# Nanobody design against an LtfC/p132/Gp6 beta-sandwich protein

A tryptophan near the N terminus is the most distinctive residue of this site on the target, an LtfC/p132/Gp6 beta-sandwich domain-containing protein. Its large indole ring belongs to a loop segment that also carries charged side chains. The site includes further loops and a few strand residues as well.

Target sequence: MTATWRKQEPDVIPLTLWAGEDFVRELVFDGLVGGIPADSTITLKLFDGTGPDAAEIGSWPASIVGTDVKWSVDHAVADAIPTPGGYRLMMTVPNPGTPSNPTVERCLALGKLVRK

Starting nanobody (VHH), 125 residues: QVQLVESGGGSVQAGGSLRLSCAASGTDVDLNIPGWFRQAPGKEREGVAALDIDFDRTYYADSVKGRFTVSLDNAKNTVYLQMNSLKPEDTALYYCAAVPRRIGDYLDPSQYQYWGQGTQVTVSA

Modelled complex:
């Protein structure tokens, strides 16, 4: 095993949905010099499991203002998501000047999706 | 422990090209920000080029834009600096550097953690 030139791996942490609550979350993304480029997206993608064959069962885009990344999902929508499952926090960033790869897609975090 | 080893330096006449290579070895760690630096005799070490592997973005000093290209060959686990249209003022000891986390200034040598020993590039008029 040697040191390797490669992308940083995503964080692996569980995500909890609290029954009956709106899903309200906020984070600050400062991991890219110059801030979050225009037309970037950050999305919580929800799955019916954690394995490679899991089906996407939800897609919750964040609101992005500056470096602030926010979700506010009504409890009726959040309560409808089956659990246990999985999630991925996905970011896309425009990659102008690279026609063969016009956007860069990064998984920032992933893990189990649970309800309590 | 991370070791960076540069290669590909040498002597070339002005207008020529060289390609520097940087191989990483040692402790199993992901190095996601390679940088190239240079130091001429009597001058401070200066940033030349950097690659943010996470976001596929490159950064260049103004003095080398359009002439130098930083790149990564995943299959060979090697970072390159392609230097074209070389000038005598490009003569310097060239260093590969790395940091395993995002930083605020990719061309600031004080923000890099791991360093190679350097490879000499000499450009004759």
């Amino acid at each position: 095993m040697t040191a390797t030139w490669r992308k940083q791996e995503p964080d692996v942490i569980p995500l909890t949905l609290w029954a009956g609550e709106d899903f309200v979350r906020e984070l600050v993304f400062d991991g890219l010099v110059g801030g979050i480029p225009a037309d970037s997206t950050i999305t919580l993608k929800l799955f019916d499991g954690t394995g490679p064959d899991a089906a996407e069962i939800g897609s919750w885009p964040a609101s992005i203002v500056g470096t602030d990344v926010k979700w506010s999902v009504d409890h009726a929508v959040a309560d409808a998501i089956p659990t246990p499952g999985g999630y991925r926090l996905m970011m896309t960033v425009p990659n102008p000047g690279t026609p063969s790869n016009p956007t860069v897609e990064r998984c920032l975090a992933l893990g189990k999706l649970v309800r309590k | 422990q991370v070791q960076l080893v540069e290669s590909g330096g040498g002597s070339v006449q002005a207008g020529g090209s060289l390609r520097l290579s940087c191989a990483a070895s040692g402790t199993d760690v992901d190095l996601n920000i390679p940088g190239w630096f240079r130091q001429a005799p009597g001058k401070e070490r200066e940033g030349v080029a950097a690659l943010d592997i996470d976001f596929d973005r490159t950064y260049y000093a103004d003095s080398v834009k359009g002439r130098f290209t930083v790149s990564l060959d995943n299959a060979k686990n090697t970072v390159y600096l392609q230097m074209n249209s070389l000038k005598p003022e490009d003569t310097a000891l060239y260093y590969c550097a790395a940091v395993p986390r995002r930083i605020g200034d990719y061309l600031d040598p004080s923000q890099y953690q791991y360093w190679g020993q350097g490879t000499q590039v000499t450009v004759s008029a």

All structures and changes in binding described here came from computer prediction, with no laboratory measurement. Residues are numbered sequentially along each chain, without an antibody numbering scheme. Mutations always refer to the binder, and each mutant was built on the running best and compared with it. The starting design had no reliably modelled placement on the target.

## 1. D54G/A98F

D54G/A98F was predicted to weaken binding. It removed a negative charge from CDR2 and replaced a methyl group with an aromatic ring at the base of CDR3. Neither parent nor mutant had a dependable binding geometry, so no contact could explain the difference.

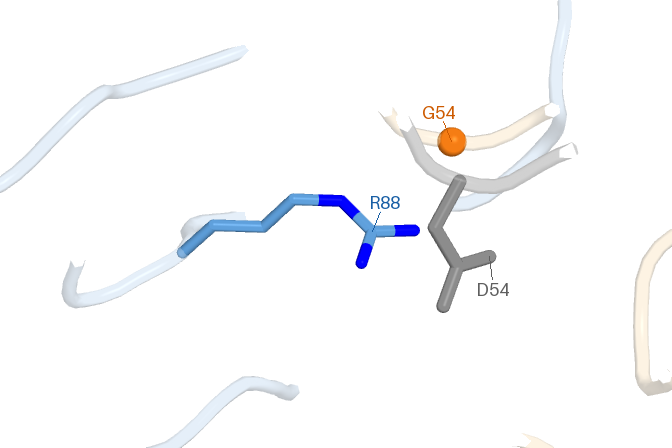
D54G is shown with target Arg88, the old binder overlaid on the new pose; in the close-ups, old side chains are gray, new ones orange and target residues blue. In every panel, a dashed line is a polar contact in that particular model; the description keeps to bonds found in a majority of the models.

## 2. D54R/F55Y

With D54R/F55Y, the modelled interaction got weaker. These neighbouring CDR2 mutations reversed a charge and added a hydroxyl to an aromatic ring. The placement on the target remained uncertain, leaving the cause open.

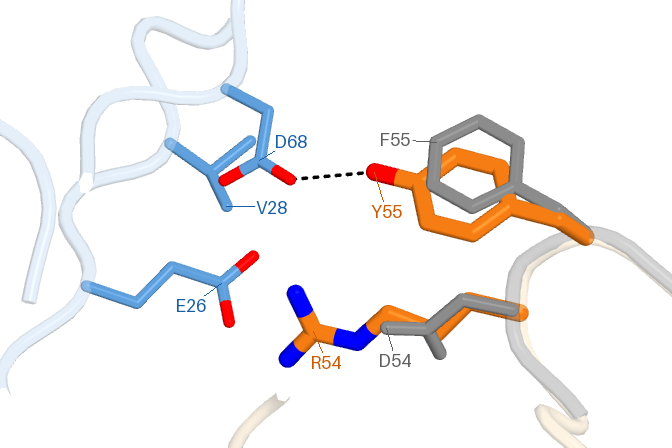
D54R/F55Y is shown with target Glu26, Val28 and Asp68, the old binder overlaid on the new pose.

## 3. L31V/D54S

L31V/D54S was predicted to be harmful. It shortened a hydrophobic side chain in CDR1 and put a small, neutral one in place of the CDR2 aspartate. There were again no trustworthy contacts to compare. Glycine, arginine and serine had now all appeared at binder position 54 without a gain, though always beside a second mutation.

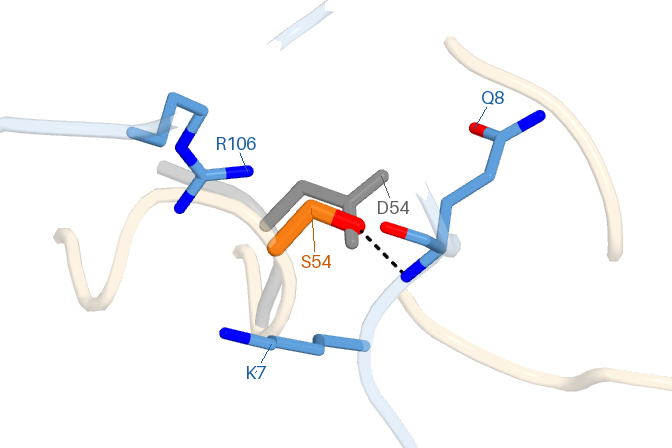
D54S is shown with target Lys7, Gln8 and Arg106.

## 4. R102W/I103L

The CDR3 pair R102W/I103L was predicted to destabilize the complex. It exchanged a flexible cation for a bulky aromatic and moved the branch point of the next side chain. No clear binding mode emerged to account for the result, and the starting design remained the running best.

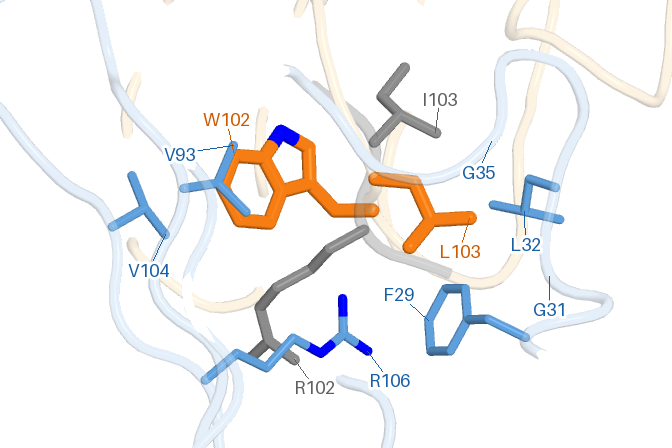
R102W/I103L is shown with target residues including Phe29, Gly31, Leu32 and Arg106, the old binder overlaid on the new pose.

## 5. V29T/G104S

V29T/G104S was predicted to strengthen binding and became the running best. Where the parent had no settled placement, the mutant showed definite contacts. Binder Thr29 in CDR1 formed a backbone-to-backbone hydrogen bond with target Thr4, and binder Ser104 in CDR3 grazed target Val33.

Threonine has nearly the shape of valine but is more polar, while serine restricts the backbone more than glycine does. Because the hydrogen bond used only main-chain atoms, any benefit may have come through loop conformation. Neither mutation could be credited alone.

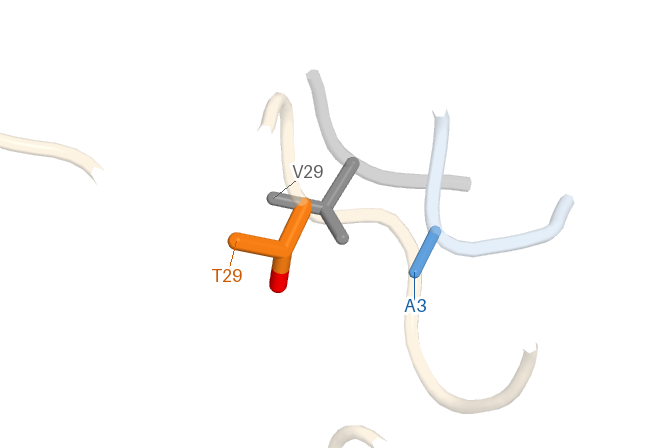
V29T is shown with target Ala3.

## 6. D30N/P34G

The modelled interaction got stronger with D30N/P34G, and both CDR1 mutations were carried forward. Binder Asp30 had formed a salt bridge with target Arg6 but also lay near the like-charged target Glu9. Asn30 still rested against Arg6 and hydrogen-bonded to it and to the backbone of target Lys7. A neutral amide plausibly suited this mix of charges, since it avoided repulsion and could donate a hydrogen bond.

Binder Pro34 had pressed against target Trp5, whereas Gly34 only brushed it. Removing the proline ring may have let the loop adjust. Binder Gly26 gained hydrogen bonds to target Thr2 and Ala3, and binder Leu31 came to lie against target Thr4. The gain came despite lost hydrogen bonds from binder Asn32 and Arg57 to the backbones of target Arg6 and Pro94, respectively.

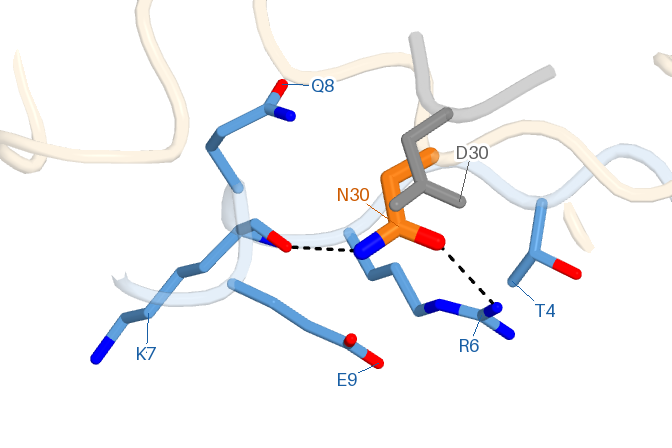
D30N is shown with target Thr4, Arg6, Lys7, Gln8 and Glu9.

## 7. S104N/Y106L

S104N/Y106L, both in CDR3, was predicted to stabilize the complex and became the running best. Binder Ser104 had only skimmed target Val33, but the longer Asn104 hydrogen-bonded to the backbone of target Asp30. At binder position 106, leucine gave up most of the contact that tyrosine had made with Val33.

Elsewhere, binder Asn32 paired its backbone with that of target Arg6, binder Phe55 reached target Val104, and binder Arg57 regained its bond to target Pro94. Arg57 also left target Leu32, and binder Asp56 lost a hydrogen bond to target Asn95. The amide's reach was a plausible advantage, although the two mutations were not separated.

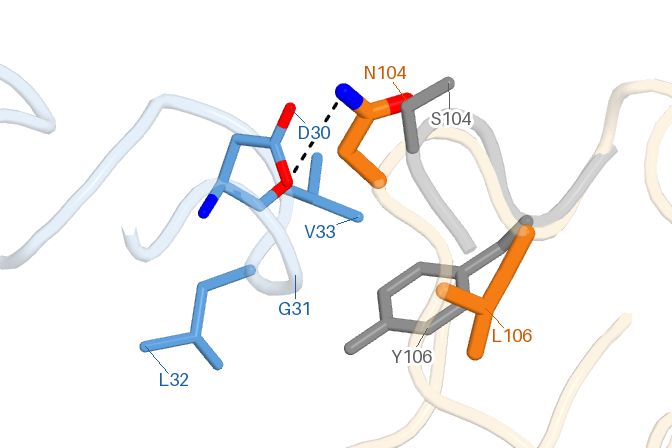
S104N/Y106L is shown with target Asp30, Gly31, Leu32 and Val33.

## 8. D52N/R57E

For D52N/R57E in CDR2, the prediction was weaker binding. Binder position 52 stayed at the fringe of target Leu32, with asparagine also brushing target Gly31. Binder Arg57 had hydrogen-bonded to the backbone of target Pro94, while Glu57 made only glancing contact with Leu32 and target Val33. A carboxylate cannot donate a hydrogen bond to a carbonyl, which probably explained that loss.

Binder Asp54 shifted its packing from target Arg106 to Gln8, and binder Phe55 left target Val104. Binder Arg102 lost its bond to the Gly31 backbone and moved against target Phe29, close to the like-charged Arg106.

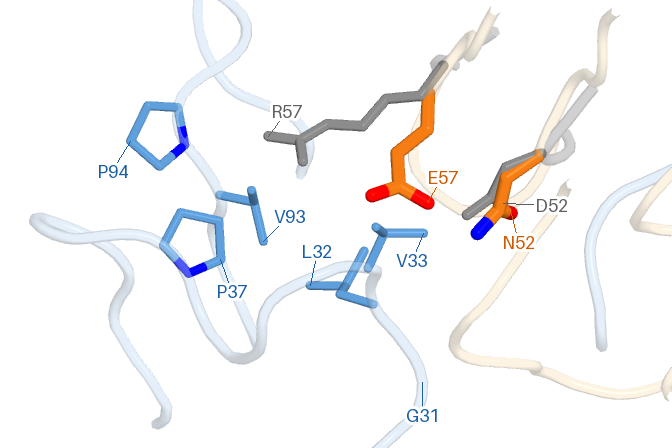
D52N/R57E is shown with target Gly31, Leu32, Val33, Pro37, Val93 and Pro94.

## 9. R57Y/D105L

R57Y/D105L was predicted to destabilize the complex severely. It replaced the CDR2 arginine that bonded to target Pro94 and a CDR3 aspartate that only grazed target Val33. The mutant could no longer be placed with confidence. Tyrosine may have lacked arginine's flexible reach, but the hydrophobic Leu105 could also have disturbed the binder's CDR3.

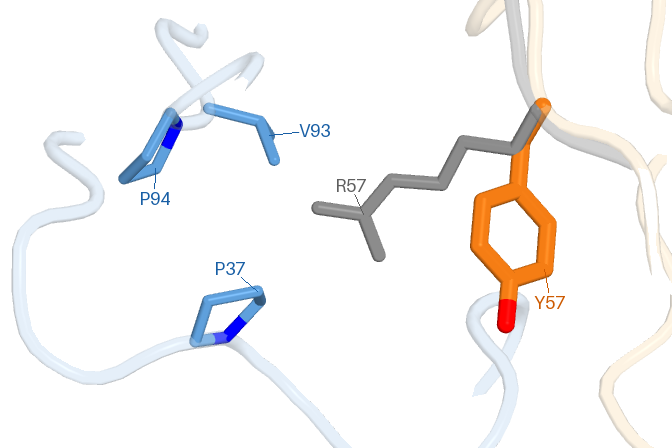
R57Y is shown with target Pro37, Val93 and Pro94, the mutant overlaid on the earlier pose.

## 10. D52N/F55M

The modelled interaction got far weaker with D52N/F55M. Binder Phe55 had nestled among target Phe29, Leu32, Met91, Val93, Val104 and Arg106, and the mutant had no dependable placement. Methionine is hydrophobic too, but may have filled this patch less well than a flat, rigid ring. The more peripheral D52N could not be excluded, having also appeared in mutant 8.

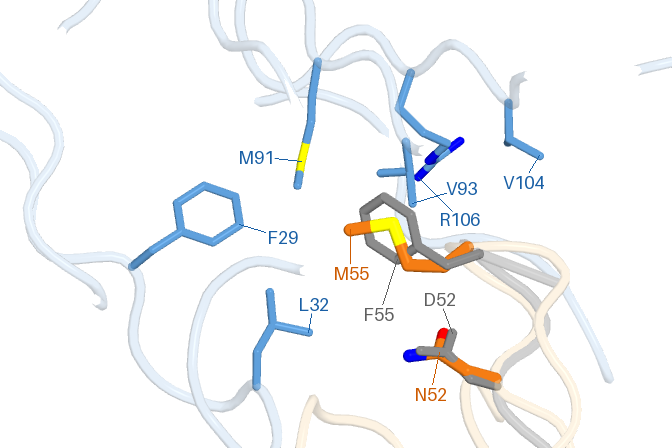
D52N/F55M is shown with target Phe29, Leu32, Met91, Val93, Val104 and Arg106.

## 11. D28E/N104G

D28E/N104G was predicted to be very harmful. In the binder's CDR1, Glu28 lay against target Met1 just as Asp28 had. In CDR3, Gly104 lost the asparagine's hydrogen bond to target Asp30 and merely skimmed target Val33. Binder Phe55 also lost touch with target Val104. These changes pointed toward N104G as the likelier cause, without isolating it.

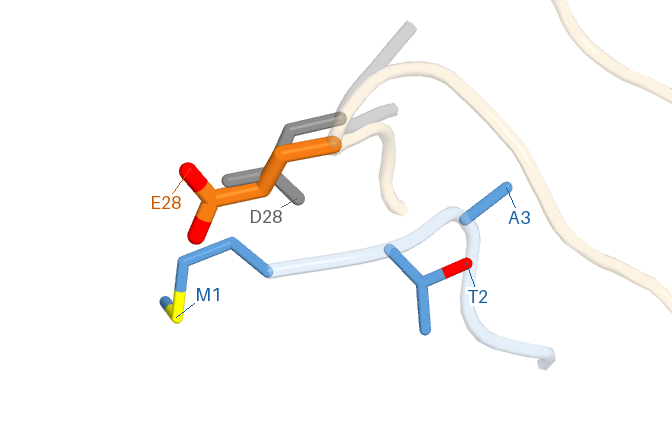
D28E is shown with target Met1, Thr2 and Ala3.

## 12. Y59P/I103V

A large loss of binding was predicted for Y59P/I103V. Binder Tyr59 in CDR2 had leaned on target Val33, while binder Ile103 in CDR3 had only light contact with target Gly31 and Leu32. The mutant's placement became uncertain. Proline removes both the aromatic surface and a backbone NH, so it may have distorted CDR2 as well as costing a contact.

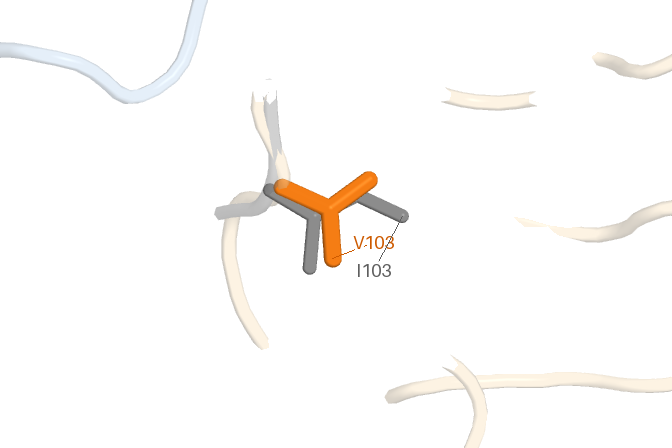
I103V is shown with the mutant overlaid on the earlier pose, and no target residue is near enough to be drawn.

## 13. R57H/I103V

R57H/I103V was predicted to weaken binding greatly, and no reliable binding mode remained. Histidine is shorter than arginine and may not have reached the backbone of target Pro94. However, I103V was shared with mutant 12, so binder Ile103 might have mattered more than its light contacts suggested, perhaps by supporting CDR3.

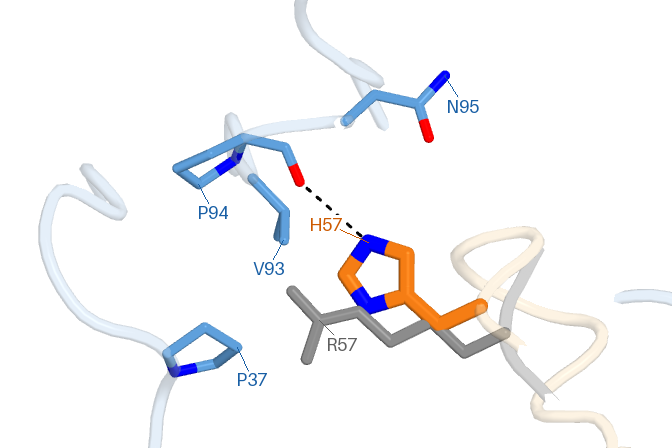
R57H is shown with target Pro37, Val93, Pro94 and Asn95.

## 14. I53V/A97I

With I53V/A97I, the complex was predicted to be much less stable. Binder Ile53 in CDR2 had rested against target Trp5, Arg6 and Lys7, and the shorter valine no longer reached Trp5. Binder Ala97, at the base of CDR3, had grazed Trp5, but Ile97 made no consistent target contact.

Binder Cys22 lost its hydrogen bond to Trp5, and binder Asn32 lost its backbone pairing with Arg6 and its contact with Lys7. New contacts from binder Asp54 to target Gln8 and Arg106, and from binder Arg102 to target Phe29, did not compensate. The pattern suggested that the fit around the tryptophan was sensitive to side-chain size.

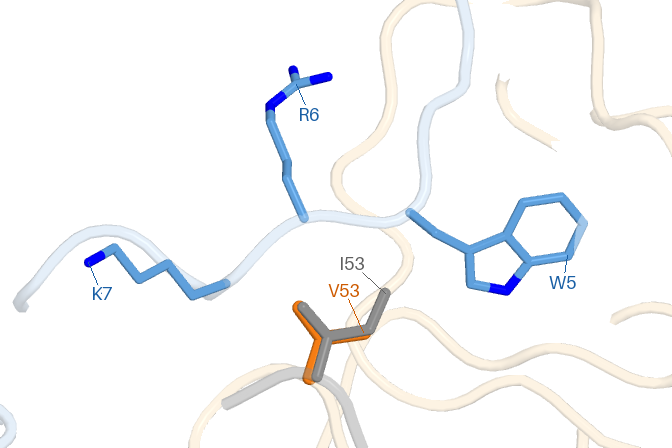
I53V is shown with target Trp5, Arg6 and Lys7.

## 15. N30Y/N104S

N30Y/N104S weakened the modelled interaction. Binder Tyr30 kept the contact with target Arg6 and both touched and hydrogen-bonded to target Gln8, but it lost the asparagine's bond to the target Lys7 backbone. Binder Ser104 only brushed target Val33 and made no bond to target Asp30.

Binder Thr29 gained contacts with target Ala3 and Arg6, and binder Asp56 bonded to target Asn95. As in mutant 11, however, removing binder Asn104 coincided with binder Phe55 leaving target Val104. The new contacts apparently did not offset these losses.

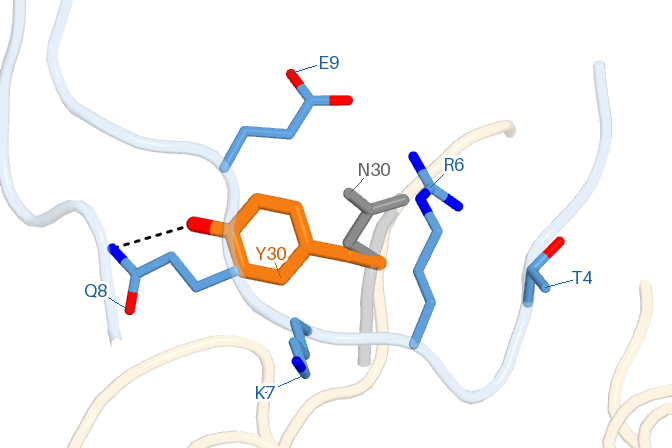
N30Y is shown with target Thr4, Arg6, Lys7, Gln8 and Glu9.

## 16. D54Y/Y59K

D54Y/Y59K in CDR2 was predicted to be severely harmful, leaving the placement unresolved. Binder Asp54 had formed a salt bridge with target Arg106 and a hydrogen bond to the target Gln8 backbone. Tyrosine could not supply that negative charge, and lysine was probably a poorer partner than binder Tyr59 for the nonpolar target Val33. Either change could have been responsible.

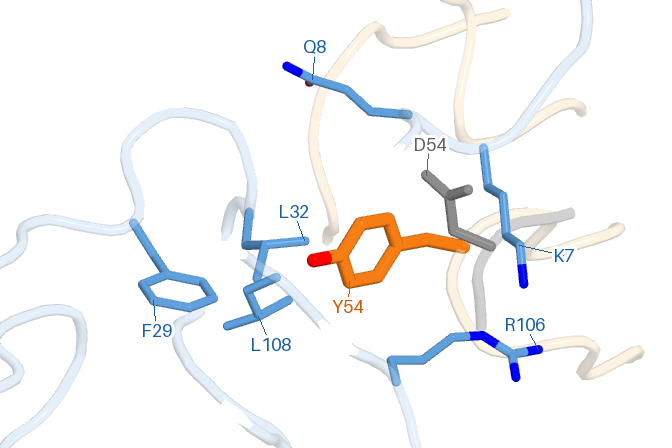
D54Y is shown with target Lys7, Gln8, Phe29, Leu32, Arg106 and Leu108.

## The final design and what this target wants

Mutant 7 was the best design overall, carrying V29T/D30N/P34G/G104N/Y106L relative to the start. Its predicted binding was far stronger than that of the starting design, and its interface was modelled with confidence.

Final sequence: QVQLVESGGGSVQAGGSLRLSCAASGTDTNLNIGGWFRQAPGKEREGVAALDIDFDRTYYADSVKGRFTVSLDNAKNTVYLQMNSLKPEDTALYYCAAVPRRINDLLDPSQYQYWGQGTQVTVSA

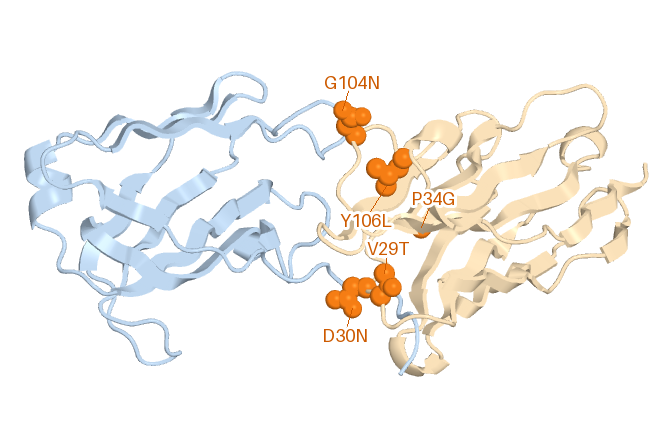
The final complex is shown with the target pale blue, the binder pale orange and the side chains that differ from the start as orange spheres.

The predictions favored a snug hydrophobic pocket for target Trp5, lined by binder Leu4, Ala24, Leu31, Ile53, Leu72, Val79, Cys96 and Ala98. Several of these normally belong to a nanobody's core, so this arrangement would particularly need experimental confirmation. Beside the pocket, the backbone of binder Gly26, Thr27, Thr29, Leu31 and Asn32 paired with the target's N-terminal segment. The favored CDR1 had threonine at 29, a neutral amide at 30 and glycine at 34.

In CDR2, the predictions favored an acid at binder position 54 for target Arg106 and phenylalanine at 55 for the patch around target Phe29, Leu32 and Val93. They also favored a long hydrogen-bond donor at 57 for the target Pro94 backbone and tyrosine at 59 against target Val33. In CDR3, binder Arg102 and Asn104 bonded to the backbones of target Gly31 and Asp30, while leucine sufficed at binder position 106.

The predictions argued against shortening binder residues 53, 103 or 104, enlarging 97 or 98, and replacing binder Asp54, Phe55, Arg57 or Tyr59. Every mutant changed two positions, so these preferences remained inferences from pairs of mutations.